User: A tyrosine sits among the helices of Pcc1, a stramenopile transcription factor, at the site modelled for this nanobody. Here are the sequences, numbered sequentially rather than by an antibody scheme.

Target: MSATHPYECDISLAFPEAVDAAYALETLRVDAELQPDKITRTLAVEGTNLVVHFEATEIRLLRAAVSSFYDMGLLVARTLLEFKE

Starting nanobody: QVQLVESGGGVVQAGGSLRLSCAASGSISSNAILAWYRQAPGNVRRLVAAINNRNGKTNYEDSVRGRFTISRDNAENTVSLQMNSLKPEDTAIYYCNVMIINRRSKSVESSWGQGTQVTVSS

Modelled complex:
Amino acid sequence: MSATHPYECDISLAFPEAVDAAYALETLRVDAELQPDKITRTLAVEGTNLVVHFEATEIRLLRAAVSSFYDMGLLVARTLLEFKE
Amino acid sequence: QVQLVESGGGVVQAGGSLRLSCAASGSISSNAILAWYRQAPGNVRRLVAAINNRNGKTNYEDSVRGRFTISRDNAENTVSLQMNSLKPEDTAIYYCNVMIINRRSKSVESSWGQGTQVTVSS
């Protein structure tokens, strides 16, 4: 837990293949850092998982960021599943 | 990497329509997902609509389903977004995206346009 960002959350989203997780990473990494002094988001692909670490100065910002991330992740997952041949 | 240029943004009153267009500098792989994203003030960039270049299947964010239509024209190397029944909540910078997913080489190649502003006034 950071002294300047006491609110943290770790998320791992599993995908069928590593390239699916890579697609999700590329889609989500283009996010603007809306308040970079107040919330930090770190994204990486580990195996077939997209892993995300959030740190925030305020619980409300963390909650909003996590909620937004899940909404976008669901949309990305549906896109990948519906587009598979 | 293809270069992408958006056009068609502007100011429109609520209930109106706009058509965004995105021109690619060359032919787009059949393995591509073509998409429009938007970034509203104070928010992150979010997927709005996507179309599979190989089979034409589409997917939409729930808030635009039924109002927006994504389409592509492979002969003209363009992807378009027809936006009807526009609401103030649709105000954003809209970005065109081409993402090529190569499952054999396990690589993803992404290209983005510079964005075009859409403003919907009440």

How should I read the results?

Expert: All structures and binding effects are computed, and none has been tested experimentally. Swaps are always in the nanobody, and each variant is compared with the baseline, the best design so far.

User: Take R103L+S107G in CDR3. R103 forms salt bridges with target E17 and D20, touches V19 and lies near the like-charged K84; S107 grazes V19. Does predicted binding rise, fall or hold?

Expert: It falls, and no reliable pose emerges. Leucine cannot pair with acids, though glycine may also loosen the loop.

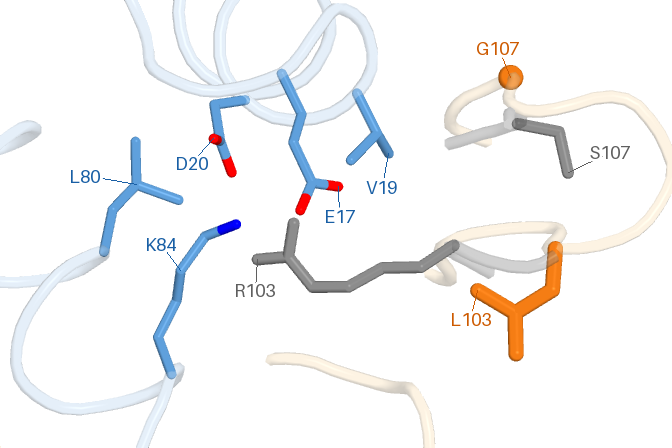
R103L+S107G near target E17, V19, D20 and K84, with old side chains gray, new ones orange and target residues blue. Here and below, any dashes link polar atoms that lie close in one sampled model; a bond that most other predictions lack is treated as absent in the text.

User: R54 in CDR2 has no lasting contact, while I101 rests against target V19 and Y23. R54Y+I101F: gain, loss or wash?

Expert: A predicted loss, with the docking uncertain. A rigid ring may fit poorly at 101, but the swaps can't be separated.

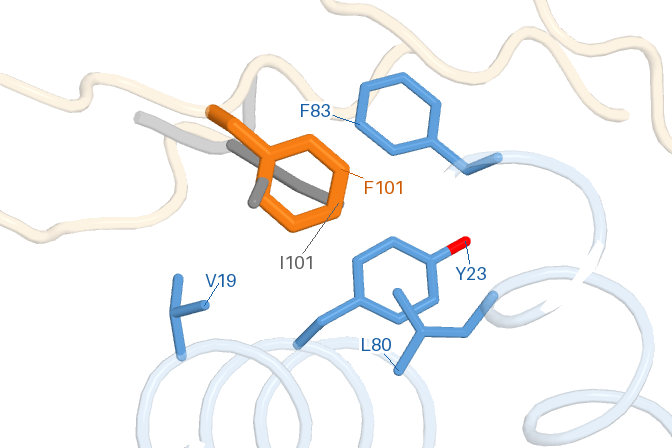
I101F beside target V19, Y23, L80 and F83.

User: In CDR2, A50 brushes target T79 and N59 hydrogen-bonds to it. Does A50G+N59A strengthen or weaken the complex?

Expert: Neither, in the model, so the baseline stays. G50 has no consistent contact, and A59 lies against target R78 and T79. That packing may offset the lost hydrogen bond.

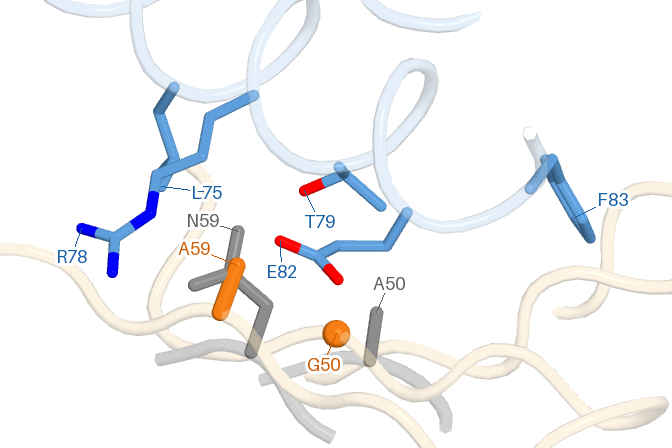
A50G+N59A near target R78, T79 and F83.

User: N52 in CDR2 touches target F83, and R103 has its salt bridges. Should N52Q+R103P go into affinity maturation?

Expert: No; it is predicted to undermine binding, and its placement is unclear. Proline removes the charge and constrains the backbone, while the longer glutamine could also contribute.

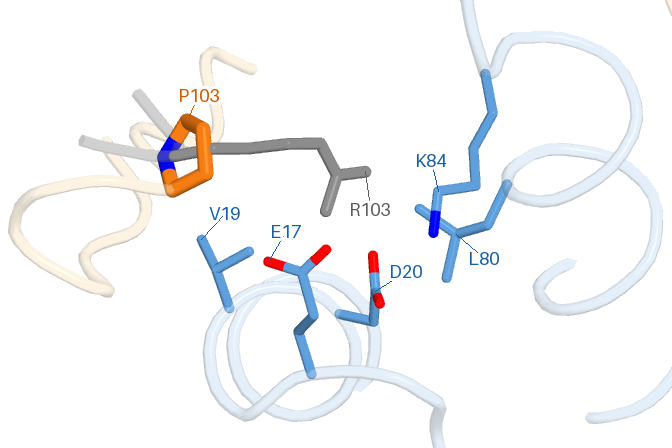
R103P, laid onto the baseline pose, near target E17, V19 and D20.

User: N52E+R54E changes that F83 contact and the free arginine nearby. Improvement or regression?

Expert: A predicted regression, without a dependable pose. The added negative charge plausibly clashes with target E82 and E85.

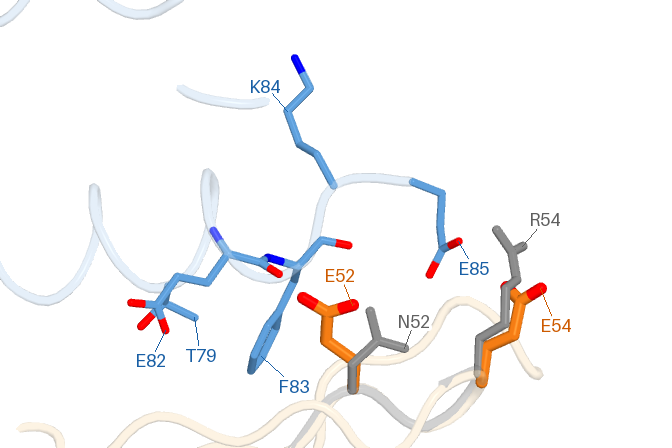
N52E+R54E, laid onto the baseline pose, near target E82, F83 and E85.

User: I101 meets target V19 and Y23, and S107 skims V19. What does I101L+S107T do to binding?

Expert: It raises predicted binding and becomes the baseline. Both positions keep their partners. Elsewhere, binder Y37 reaches target V30, binder R46 forms a salt bridge with D31, and binder K106 meets A18. The loop may settle better with these similar side chains, though neither swap can take sole credit.

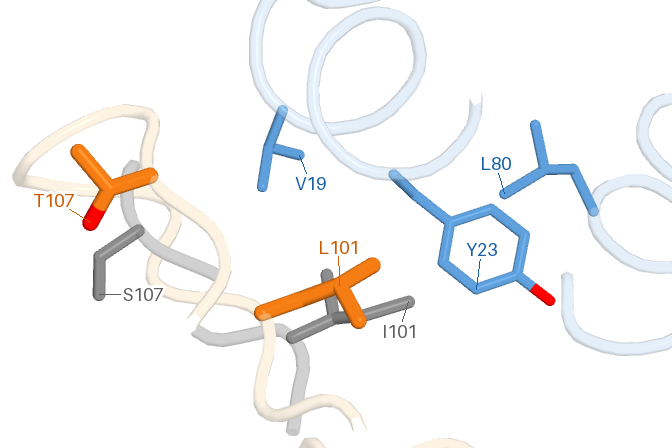
I101L+S107T beside target V19, Y23 and L80.

User: M99 in CDR3 lies against target Y23 and E26; R103 now pairs with E17 and touches V19. Is M99Y+R103H a gain, loss or wash?

Expert: A large predicted loss, with no trustworthy pose. Histidine is short and mostly neutral, a poor stand-in for arginine, and tyrosine may crowd the helix.

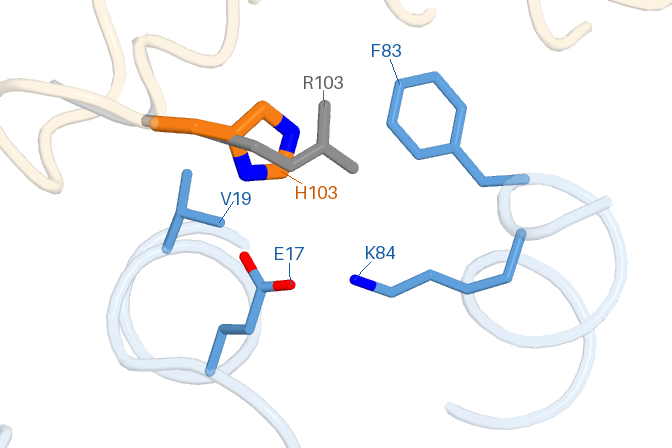
R103H near target E17, V19 and K84.

User: K57 in CDR2 leans on target E82, and M99 on Y23 and E26. Does K57G+M99I strengthen or weaken the complex?

Expert: It weakens it sharply in the prediction, leaving the pose unresolved. Glycine removes a positive side chain beside an acid, and branched isoleucine may lack methionine's adaptability.

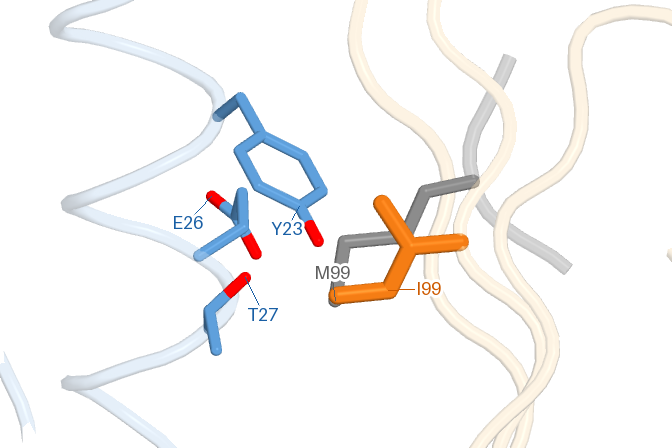
M99I beside target Y23, E26 and T27.

User: N59 hydrogen-bonds to target T79 and the L75 backbone and touches R78. V108 in CDR3 covers A22, Y23 and E26. Is N59S+V108A worth including in maturation?

Expert: Optional; predicted binding is about level, so the baseline stands. S59 hydrogen-bonds to target T79 and E82, while A108 keeps A22 and E26 but loses Y23. Hydrogen bonds involving backbone appear elsewhere as the binder's Y37–V30 contact and R46–D31 salt bridge go, so the changes may cancel.

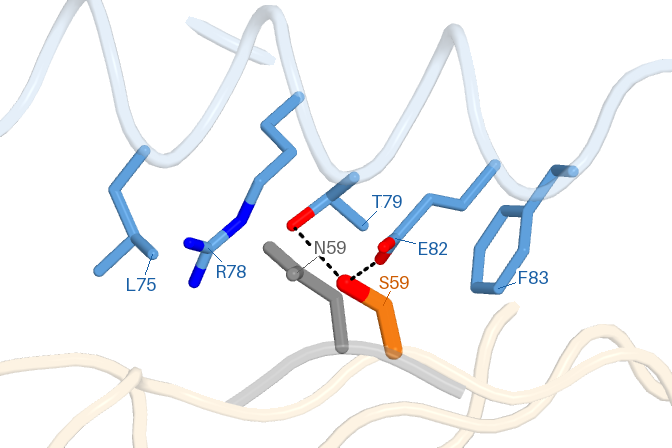
N59S near target L75, R78, T79 and E82.

User: In CDR1, S29 has no stable contact and I33 touches target Y23 and F83. Is S29P+I33Y an improvement or a regression?

Expert: A large predicted improvement, and the new baseline. Y33 keeps both partners, and P29 stays clear of the target. Binder N55 gains a hydrogen bond to the F83 backbone, binder N59 reaches E82 and binder E61 reaches L75, while binder L101 leaves Y23. A ring probably suits those aromatic neighbours, though proline could also help by stiffening the loop.

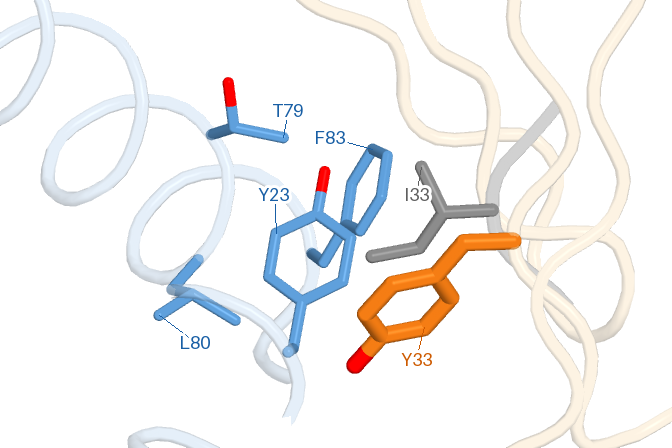
I33Y beside target Y23, T79, L80 and F83.

User: Y33 sits against target Y23 and F83, and S110 in CDR3 just reaches E26. Does Y33D+S110G raise, lower or preserve binding?

Expert: It lowers predicted binding greatly. D33 touches both rings and even hydrogen-bonds to target Y23, but G110 loses contact and binder N55 loses its bond to F83. Putting a charge against aromatic rings likely costs more than the new bond repays.

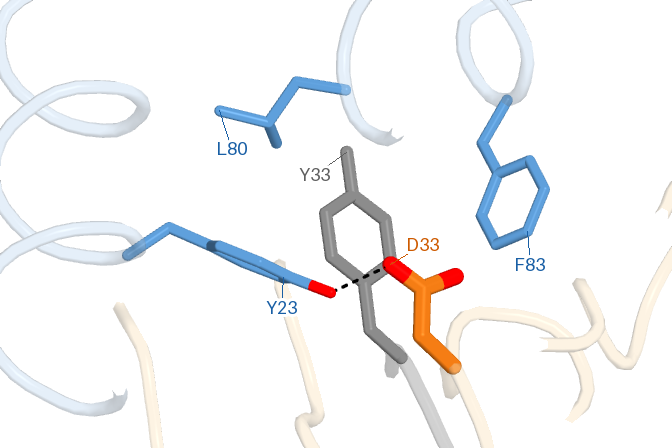
Y33D beside target Y23, L80 and F83.

User: L101 touches target V19; V108 touches A22, Y23 and E26. L101D+V108I: gain, loss or wash?

Expert: A heavy predicted loss. D101 hardly reaches target V19, binder R103 loses that contact, and I108 trades Y23 for V19. Aspartate seems a poor partner for a greasy valine.

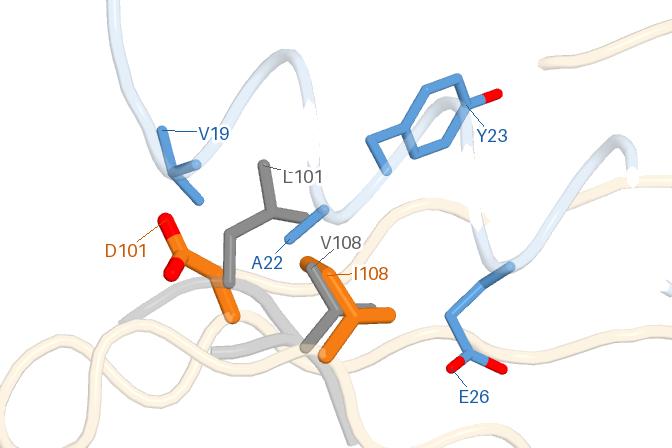
L101D+V108I near target V19, A22, Y23 and E26.

User: Y33K+L101D alters the contacts with target Y23 and F83 and with V19. Stronger or weaker?

Expert: Much weaker, as modelled. K33 still meets both rings, while D101 has no steady partner. Both swaps put charge onto largely nonpolar surface, and either could be responsible.

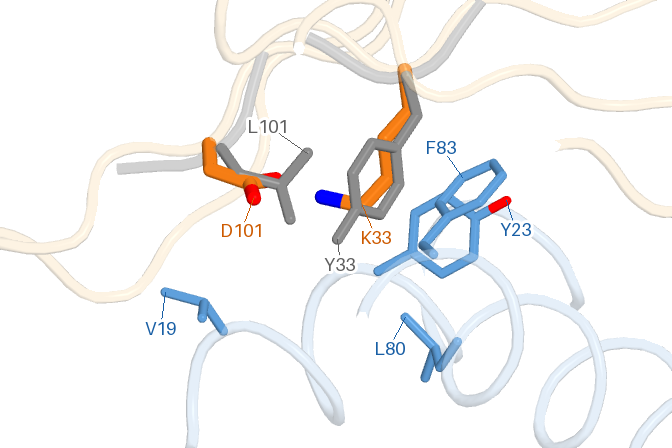
Y33K+L101D near target V19, Y23 and F83.

User: L101M+V108I revisits the residues facing target V19 and A22, Y23 and E26. Should it go into maturation?

Expert: No; binding is expected to drop. All those contacts persist, so they don't explain why. Still, the drop is smaller than with L101D+V108I, suggesting that 101 tolerates a nonpolar chain better than an acid.

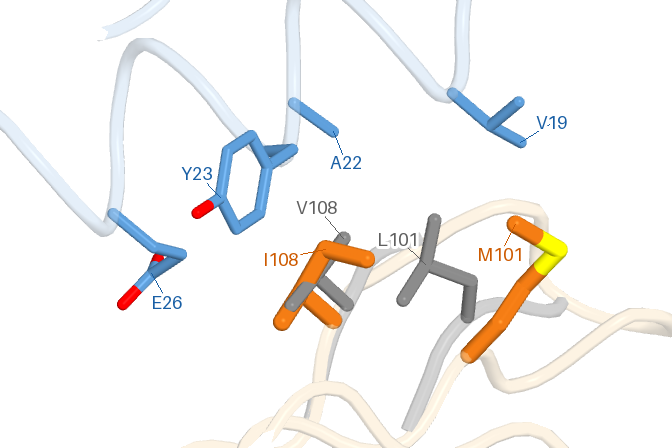
L101M+V108I near target V19, A22, Y23 and E26.

User: Y33 meets target Y23 and F83; N59 touches R78 and E82 and hydrogen-bonds to T79. Is Y33P+N59G an improvement or a regression?

Expert: A severe predicted regression, with no credible pose. Variants with alanine or serine at 59 hold level, so I suspect the proline, though glycine may also destabilize the backbone.

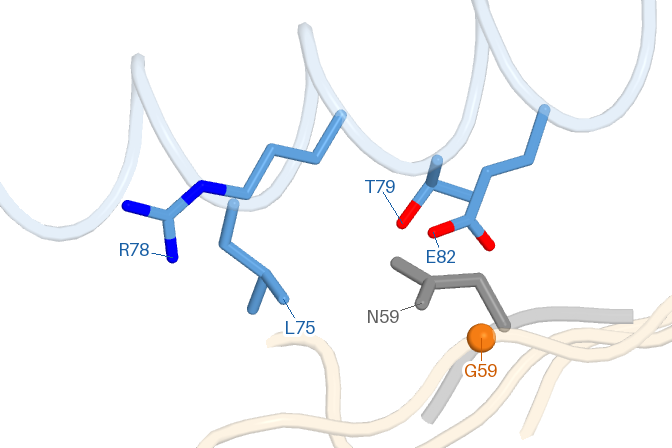
N59G near target L75, R78, T79 and E82.

User: A50 now touches target F83, as does Y33, which also meets Y23. Does Y33V+A50D raise, lower or preserve binding?

Expert: It lowers predicted binding steeply, and the nanobody docks differently. V33 contacts target L75, T79 and F83, while D50 touches L75 and forms a salt bridge with R78. Losing the ring and adding charge beside F83 may dislodge the earlier pose.

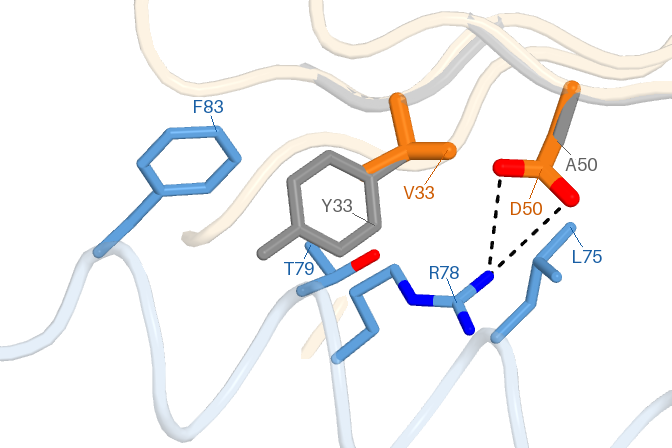
Y33V+A50D near target L75, R78, T79 and F83, with the old binder laid onto the new pose.

User: Which design comes out best?

Expert: The one carrying S29P+I33Y+I101L+S107T, predicted to bind far better than the start, with a confidently modelled interface.

Final nanobody: QVQLVESGGGVVQAGGSLRLSCAASGSIPSNAYLAWYRQAPGNVRRLVAAINNRNGKTNYEDSVRGRFTISRDNAENTVSLQMNSLKPEDTAIYYCNVMILNRRSKTVESSWGQGTQVTVSS

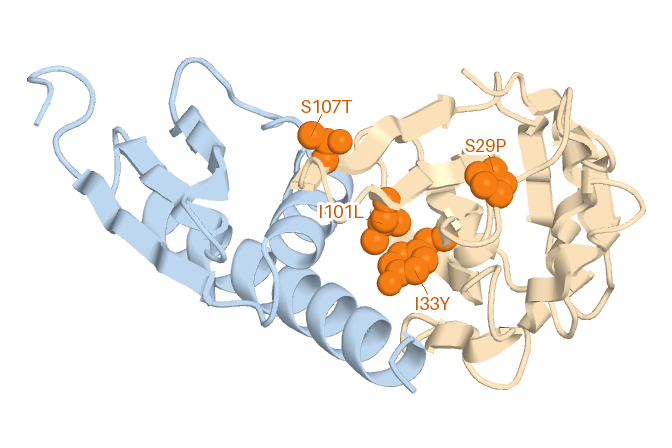
The final complex, with the target pale blue, the binder pale orange and the changed side chains as orange spheres.

User: What does this target want from a binder?

Expert: The predictions favor an aromatic ring at binder 33 against target Y23 and F83, leucine at 101 against V19, flexible methionine at 99 beside Y23 and E26, and a small nonpolar residue at 108 over A22. Around that core, they favor arginine at 103 for target E17, lysine at 57 near E82, and asparagines at 52 and 55 for the F83 backbone. Position 59 accepts asparagine, serine or alanine. Binder framework residues Y37, V44 to L47 and W112 also contact the target, but none is varied.

The predictions disfavor charge at 33, 50 or 101, acids at 52 and 54, rings at 99 or 101, and losing R103. Because swaps come in pairs, these preferences are inferences, and a new hydrogen bond or salt bridge alone does not ensure better predicted binding.